Engineer: What surface of the target does this antibody Fv cover?

Analyst: A patch of loops and neighboring helices on aminodeoxychorismate lyase from Bacillaceae, possibly one domain of the protein, with several acidic and aromatic side chains. However believable they look, the structures and binding effects are all computed, with nothing measured.

Engineer: The target sequence is: MKRTTRAFAAGMLFATTILAIVHYTNDKQYTTISEQQYEQIVAERNELAEKLEKQKKEIEKTTPSQKEKVYIYTLTIAKGEASRDVANRLEQAHIIDDAQSFLTYLDTHQLTRALRPGTYVVTSDMSYEQITKKITK

The starting heavy chain (HC) and light chain (LC) are: VH: QVQLVQSGAEVKKPGASVKVSCKASGYSFTLALFNWVRQAPGQGLEWIGWINVDIDDTKYNEKFKGRVTMTRDTSISTAYMELSRLRSDDTAVYYCATGRSNRRYNLDYWGQGTLVTVSS VL: DIQMTQSPSSLSASVGDRVTITCKASQNIGTKLAWFQQKPGKAPKALIYSASLLQSGVPSRFSGSGSGTDFTLTISSLQPEDFATYYCQQYLGGTLTFGQGTKLEIK

Backbone model:
């Protein structure tokens, strides 16, 4: 394959890999997402990946030392799912350090019962506030 | 970049109190837990407690309960630790430390330390 | 209260050696463990969080492992700048406890 075709094929493999990871990590949900929802999730994932790459370049310019790994996770919240289970998955995916600390944050801000079912893209450099705003709208 | 700058060294007599400050810059002060950790000469690290700047909530090591008070002033991004009824074995370097906003129980950033000497 | 016990209390090693420091919790803390390096006259520096995750700016020769009650910090090839005191620290439930420290000295 030509160089441009290899770049296109690499892009396709990357998107397919993300979809497989999402399906694997959210197997418990048993719901099929629509093509439109899938395309929106992939677009958001790619936009966040591009922003993170841009941030890495800026850090390299100002701080030539080692880079921190940033995790990207597609969180699917089921209808009626307990906040503790959501917090545990965020911790297991390395998005947050401590599920109980996150649950305390939700409780303090009276948002424990405000988590909305849906599929969200979150990253390990997001604050509790940023994650919460995404999953409670 | 995150920076924690502490108040200067203090010399106190037994029975007195000391109040150490920790000024933060380079991140959102209101999203942090500020921990205080001390180290006596030649000894290990000892956690004193933390303050949740967001809601002015505290958690103290039971060893210090009744002698320690942690406060904050959000207008100048400063946390405080006051230790009362000082004894000679309170002589130590006192550190403030905090974590990133999504790693609140971690101690990712440390102040330079404040030496408190308690001598009769 | 959760107690953290480090082993050994001190050790001597040469540049290039593989060094292993252990930390034992008095109860199951999952992966809620951090490792710190401290040089004389300096504040501690965070190395590892969540038992195995490397902090930004920490060389890859440092690694952490373990869960539950038994944890290990490994330096795969000791460098001159690694001579320091190392602490483990648990943070289960928002109450923090340090191990007593391990002093790593040059042989």
């Amino acid at each position: 394959m030509k160089r441009t075709t290899r770049a296109f094929a690499a892009g396709m493999l990357f998107a397919t890999t993300i979809l497989a990871i999402v399906h694997y990590t959210n197997d418990k949900q048993y719901t099929t997402i629509s093509e439109q929802q899938y395309e929106q999730i992939v677009a958001e994932r790619n936009e966040l990946a591009e922003k993170l790459e841009k941030q890495k370049k800026e850090i390299e310019k100002t701080t030539p030392s080692q880079k921190e790994k940033v995790y990207i996770y597609t969180l699917t919240i089921a209808k009626g799912e307990a906040s503790r289970d959501v917090a545990n998955r965020l911790e297991q995916a390395h998005i947050i350090d401590d599920a109980q600390s996150f649950l305390t944050y939700l409780d303090t801000h009276q948002l424990t019962r405000a988590l909305r079912p849906g599929t969200y893209v979150v990253t390990s450099d997001m604050s509790y506030e940023q994650i919460t705003k995404k999953i409670t709208k | 970049q995150v920076q924690l700058v502490q108040s200067g060294a203090e010399v106190k007599k037994p029975g007195a109190s000391v109040k150490v400050s920790c000024k933060a810059s380079g991140y959102s002060f209101t999203l942090a837990l500020f921990n205080w950790v001390r180290q006596a000469p030649g000894q290990g690290l000892e956690w004193i407690g933390w303050i949740n700047v967001d809601i002015d909530d505290t958690k103290y090591n039971e060893k210090f309960k009744g002698r320690v008070t942690m406060t904050r002033d959000t207008s100048i991004s400063t946390a405080y630790m006051e230790l009362s009824r000082l004894r000679s074995d309170d002589t130590a370097v006192y550190y403030c430390a905090t974590g990133r906003s999504n790693r609140r129980y971690n101690l990712d950033y440390w102040g330079q330390g404040t030496l408190v000497t308690v001598s009769s | 209260d959760i107690q953290m016990t480090q082993s050994p209390s001190s050790l001597s090693a040469s540049v290039g050696d593989r060094v292993t420091i252990t930390c034992k919790a008095s109860q199951n803390i999952g992966t809620k463990l951090a490792w710190f390096q401290q040089k004389p006259g300096k504040a501690p520096k965070a190395l590892i969080y969540s038992a195995s995750l490397l902090q930004s700016g920490v060389p890859s020769r440092f690694s952490g492992s373990g869960s539950g009650t038994d944890f290990t910090l490994t330096i795969s090839s000791l460098q001159p700048e690694d001579f320091a005191t190392y602490y483990c620290q648990q943070y289960l439930g928002g109450t923090l406890t340090f191990g007593q420290g391990t002093k790593l000295e040059i042989k």

Numbering is sequential along each chain. How do they meet?

Analyst: The third HC loop lies across the middle. HC Arg100 and Arg103 form salt bridges with target Glu68, while HC Asn102 and Arg104 hydrogen-bond to target Asp97 through their backbones. On the flanks, HC Asp54 bonds to target His109 and LC Lys32 pairs with target Glu91 and Asp98. This design is our initial template, the running best on which each step builds.

Engineer: What comes of LC Ser56→Arg with LC Tyr91→Leu, in the second and third LC loops?

Analyst: Predicted affinity is about the same, so the template stays. LC Ser56 rests against target Glu68, whereas arginine only brushes target Gln66, Lys67 and Glu68, forming no salt bridge. Leucine gives up the tyrosine's faint touch on target Asp97.

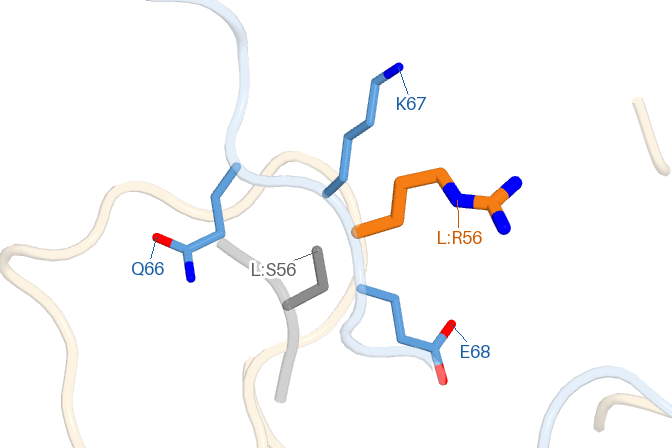
LC Ser56→Arg beside target Gln66, Lys67 and Glu68, with the old side chain gray, the new one orange and the target's residues blue. The close-ups each come from a single predicted structure, whose polar contacts are dashed; a bond that most other predictions lack is treated as absent in the text.

Engineer: And HC Tyr105→Ser with LC Leu53→Lys?

Analyst: That is a poorer predicted binder, and neither swap is kept. In the template, HC Tyr105 lies against target Asp98 and Ser101, and LC Leu53 against target His94. The variant has no reliable pose. Losing a ring or charging a nonpolar contact could each be responsible.

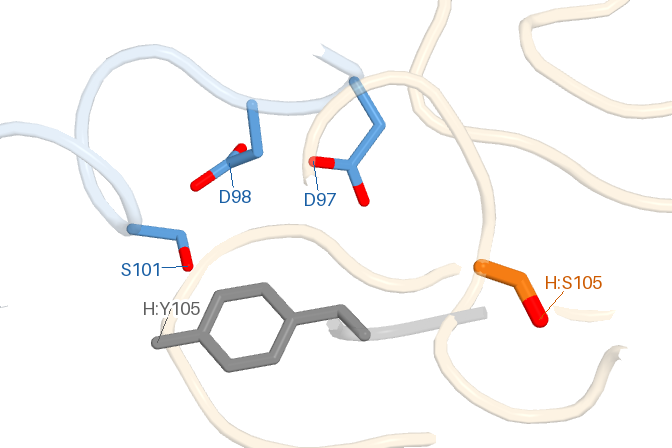
HC Tyr105→Ser, overlaid on the earlier pose, with target Asp97, Asp98 and Ser101.

Engineer: How about HC Asp108→Glu with LC Leu54→Val?

Analyst: The pair comes out ahead in the prediction and enters the template. HC position 108 makes no lasting contact either way. LC Val54 meets target Gln66, which leucine does not, and LC Val58 gains a backbone bond to that glutamine. HC Asn102 also picks up target Met126, while LC Ser56 loosens against target Glu68. The binder may seat a little differently, but neither swap can take the credit alone.

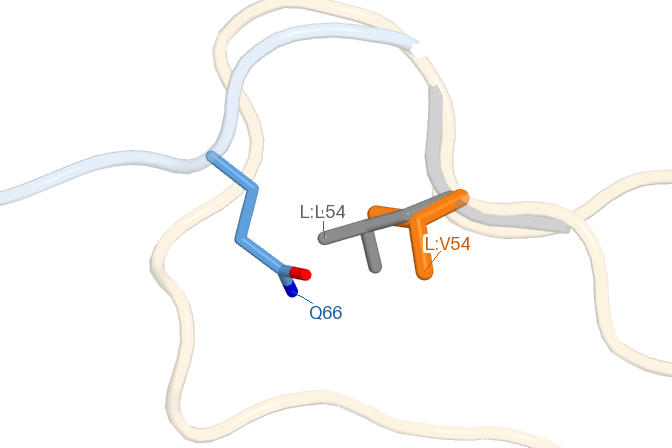
LC Leu54→Val near target Gln66, with the old binder overlaid on the new pose.

Engineer: What about HC Ile55→Leu, in the second HC loop, with HC Arg100→Gly?

Analyst: Predicted affinity is far lower, and both are dropped. HC Ile55 sits against target Thr108, and HC Arg100 pairs with target Glu68. Glycine cannot make that salt bridge and may slacken the loop, which seems the likelier harm. Without a trustworthy pose, though, leucine cannot be cleared.

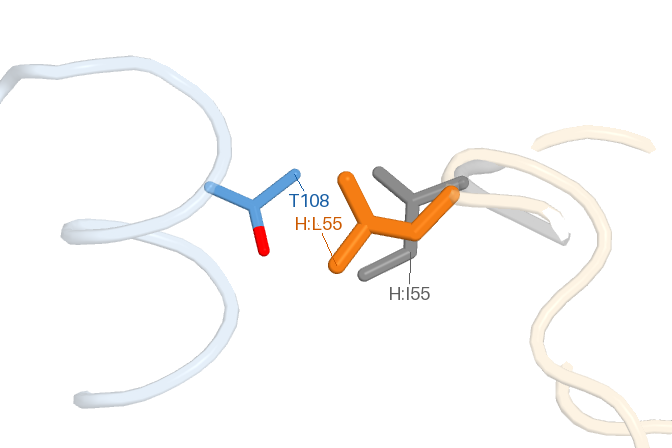
HC Ile55→Leu beside target Thr108.

Engineer: Suppose we take HC Tyr105→Gly with LC Tyr91→Ser.

Analyst: The calculation strongly disfavors that, so the template holds. HC Tyr105 covers target Asp98 and bonds through its backbone to target Asp97, which LC Tyr91 grazes. No dependable pose emerges. Removing both rings may leave this loop of the target unsupported, though their separate costs are unknown.

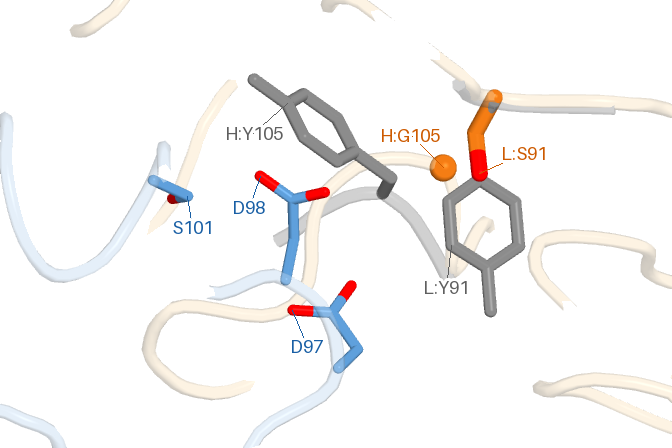
HC Tyr105→Gly and LC Tyr91→Ser, overlaid on the earlier pose, with target Asp97, Asp98 and Ser101.

Engineer: How do HC Ser101→Asp and HC Arg104→Lys fare?

Analyst: They come out level in the prediction and are not adopted. Aspartate keeps the serine's contact with target Ser127 and its bond to the target Tyr128 backbone, and also leans on that tyrosine. Lysine, like arginine, lies against target Tyr128 and bonds to target Asp97 through its backbone. HC Asn102 loses some contact with target Met126, so little changes overall.

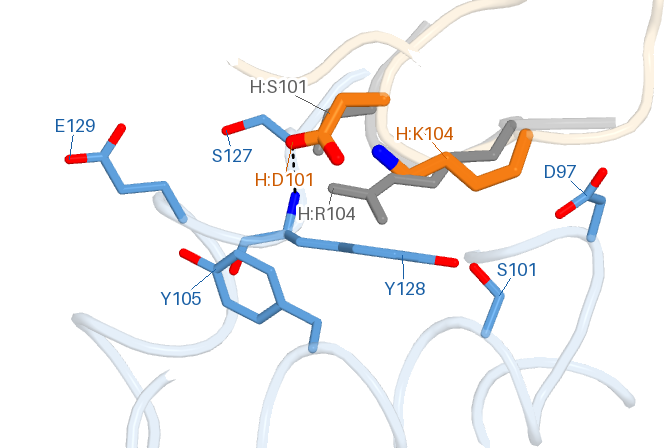
HC Ser101→Asp and HC Arg104→Lys with target Asp97, Ser127 and Tyr128.

Engineer: What does LC Ser56→Gly do alone?

Analyst: It makes a better predicted binder, which becomes the template. Serine skims target Gln66 and Glu68, and glycine skims only Glu68, so the contacts don't explain the gain. Glycine allows backbone angles other residues resist, which might help this turn settle.

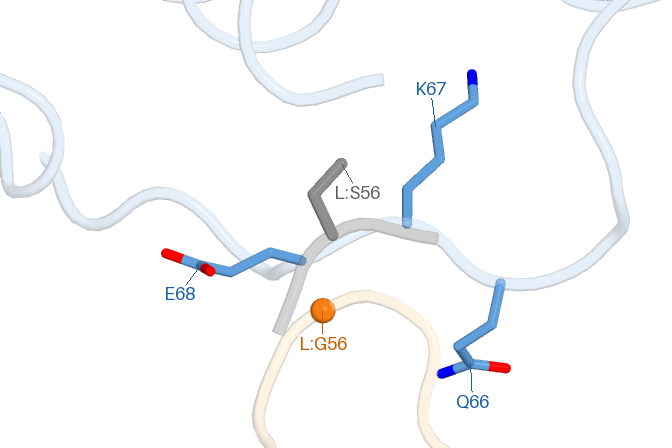
LC Ser56→Gly near target Gln66, Lys67 and Glu68.

Engineer: And HC Leu31→Asp, in the first HC loop?

Analyst: Predicted affinity is higher, and the swap is carried forward. Leucine hardly reaches the target's own Tyr105, on a helix, whereas aspartate sits against it. A short polar side chain may suit this edge of the interface better than a greasy one.

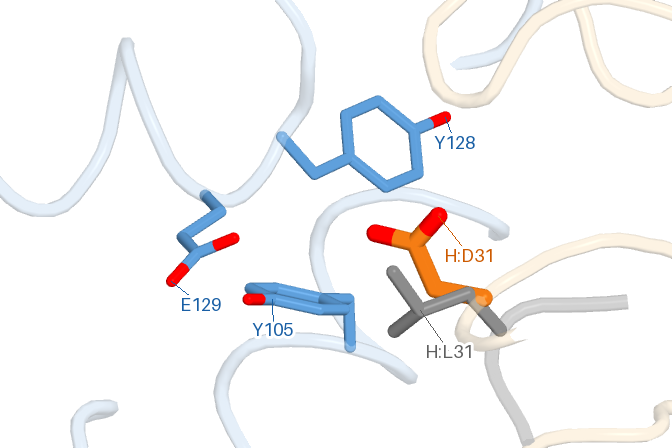
HC Leu31→Asp with target Tyr105, Tyr128 and Glu129.

Engineer: What happens with HC Arg103→Lys?

Analyst: The calculation has no clear preference, so arginine stays. Both pair with target Glu68 and lie against target Asp97. Lysine also bonds to the target Ser124 backbone, LC Tyr49 gains a bond to target Glu68, and HC Glu108 no longer has its like charge close to that glutamate. These bring no net gain, suggesting that the shared positive charge is what counts.

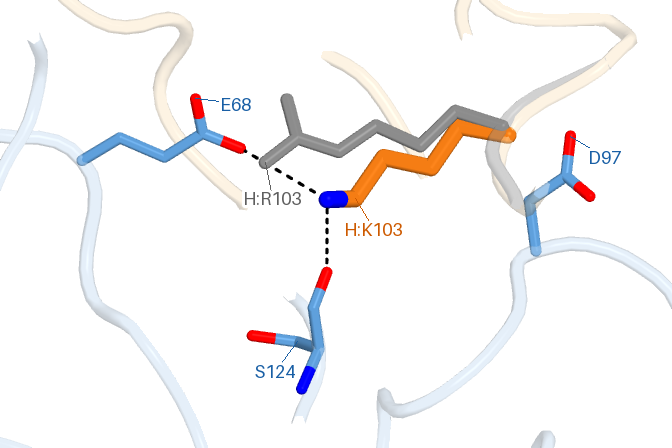
HC Arg103→Lys with target Glu68, Asp97 and Ser124, the old binder overlaid on the new pose.

Engineer: How about HC Arg104→Glu with LC Leu53→Met?

Analyst: That falls far behind in the prediction and is set aside. The template has HC Arg104 against target Tyr128 and LC Leu53 against target His94, but the variant cannot be placed with confidence. An acid near target Asp97 may be repelled. Still, both steps that replace LC Leu53 fare badly, so methionine could share the blame.

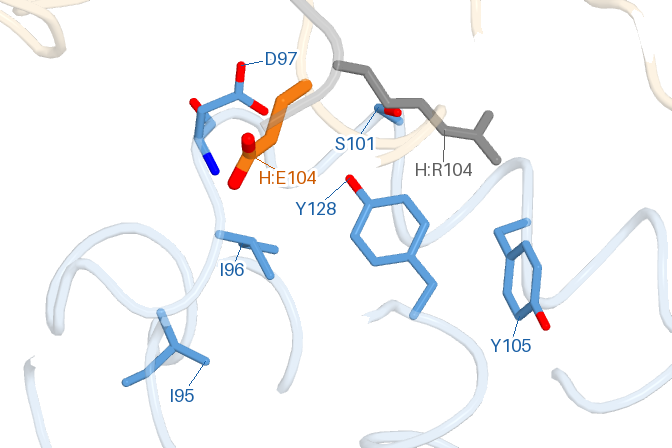
HC Arg104→Glu, overlaid on the earlier pose, with target Asp97, Tyr105 and Tyr128.

Engineer: What of HC Tyr105→Phe with LC Tyr91→Phe?

Analyst: The calculation favors the pair, and both join the template. Each keeps its ring and sheds a hydroxyl. HC Phe105 retains the contacts with target Asp97 and Asp98, while LC Phe91 rests firmly on the Asp97 that tyrosine only grazes. LC Lys32 gains a bond to that residue's backbone, and LC Leu53 reaches target Tyr71. A closer fit is plausible, though the swaps are not separated.

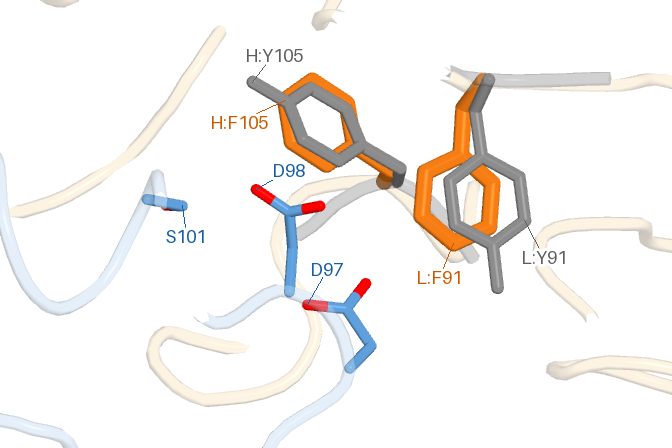
HC Tyr105→Phe and LC Tyr91→Phe with target Asp97, Asp98 and Ser101.

Engineer: What if we reverse one, HC Phe105→Tyr, and add LC Val54→Ala?

Analyst: It is a comparable predicted binder, leaving the template as it is. Tyrosine makes the same contacts with target Asp97 and Asp98, and alanine still meets target Gln66. This hints that LC Phe91 matters more in the previous step, although the two swaps here could offset each other.

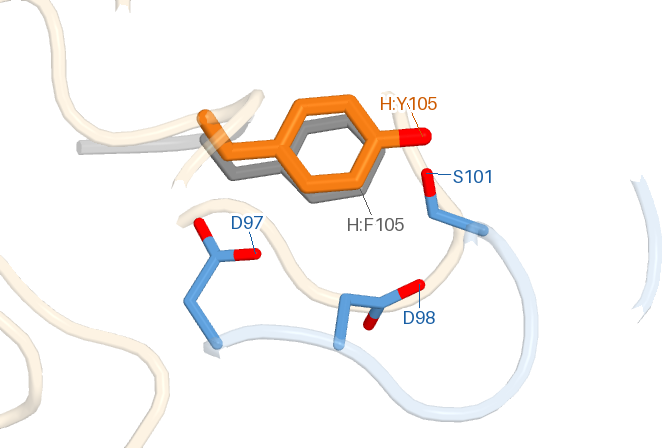
HC Phe105→Tyr with target Asp97, Asp98 and Ser101.

Engineer: And HC Ser101→Asn?

Analyst: Predicted affinity is lower, so serine remains. Asparagine keeps the contact with target Ser127 and the bond to the target Tyr128 backbone, and presses on that tyrosine too. However, HC Arg103 loses the bond it makes in this template to the target Ser124 backbone. The loop may shift, but size alone is a weak explanation, since the similarly sized aspartate is tolerated in its paired step.

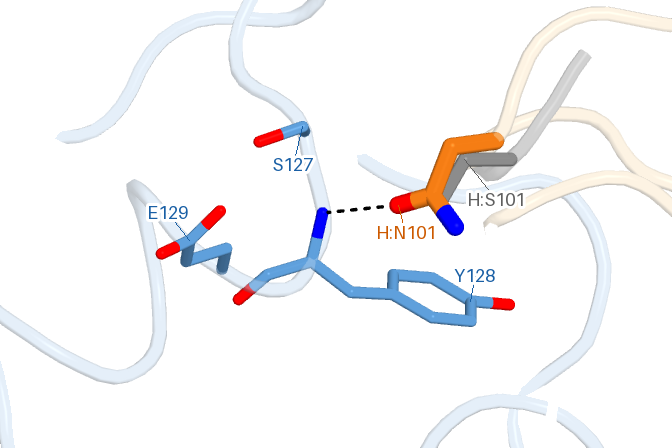
HC Ser101→Asn near target Ser127, Tyr128 and Glu129.

Engineer: What about LC Gly56→Ile?

Analyst: It comes out behind in the prediction and is not kept. In the current template, glycine's backbone hydrogen-bonds to target Glu68. Isoleucine trades that for simple contact, and the LC framework residues Val58, Ser60 and Phe62 lose contacts with target Gln66. A branched side chain probably restricts the turn and displaces the following stretch.

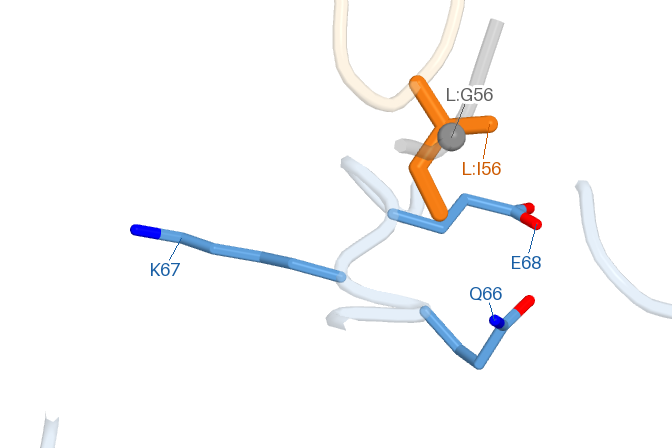
LC Gly56→Ile near target Gln66, Lys67 and Glu68.

Engineer: And HC Arg104→Gln?

Analyst: Predicted affinity barely moves, and arginine is retained. Glutamine lets go of target Tyr128 but keeps the backbone bond to target Asp97. Positive charge therefore seems dispensable here, even if a negative one may be unwelcome.

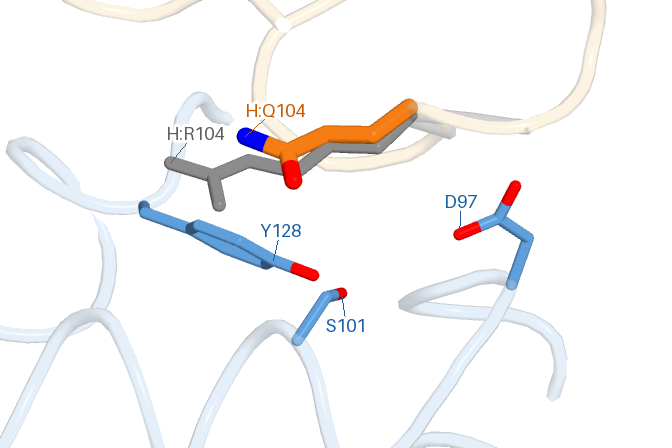
HC Arg104→Gln with target Asp97, Ser101 and Tyr128, the old binder overlaid on the new pose.

Engineer: Which design is best overall?

Analyst: The template carrying HC Asp31, Phe105 and Glu108 with LC Val54, Gly56 and Phe91. It is a far better predicted binder than the start, with a confidently modelled interface. Its sequence is: VH: QVQLVQSGAEVKKPGASVKVSCKASGYSFTDALFNWVRQAPGQGLEWIGWINVDIDDTKYNEKFKGRVTMTRDTSISTAYMELSRLRSDDTAVYYCATGRSNRRFNLEYWGQGTLVTVSS VL: DIQMTQSPSSLSASVGDRVTITCKASQNIGTKLAWFQQKPGKAPKALIYSASLVQGGVPSRFSGSGSGTDFTLTISSLQPEDFATYYCQQFLGGTLTFGQGTKLEIK

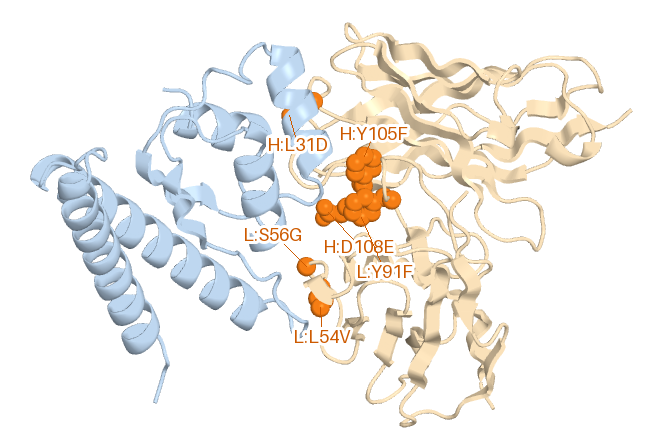
The whole final complex, with the target pale blue, the binder pale orange and side chains that differ from the start as orange spheres.

Engineer: So what does this target want from a binder?

Analyst: The predictions favor a third HC loop that hydrogen-bonds to target Asp97 through its backbone, with HC Asn102 gripping the target backbone and positive side chains at HC 100 and 103 facing target Glu68. They favor serine at HC 101, an aromatic ring at HC 105 and, from paired swaps, phenylalanine at LC 91. HC 104 accepts arginine, lysine or glutamine.

Around that core, the favored design has LC Lys32 beside target Glu91 and Asp98, LC Leu53 on target His94, and HC Asp54 and Ile55 on target His109 and Thr108. Aspartate suits HC 31. A small side chain at LC 54 and glycine at LC 56 appear to let the LC backbone meet target Gln66 and Glu68.

The predictions argue against asparagine at HC 101 and isoleucine at LC 56. On the weaker evidence of paired swaps, they also discourage stripping the ring from HC 105, losing HC Arg100, placing an acid at HC 104 and replacing LC Leu53.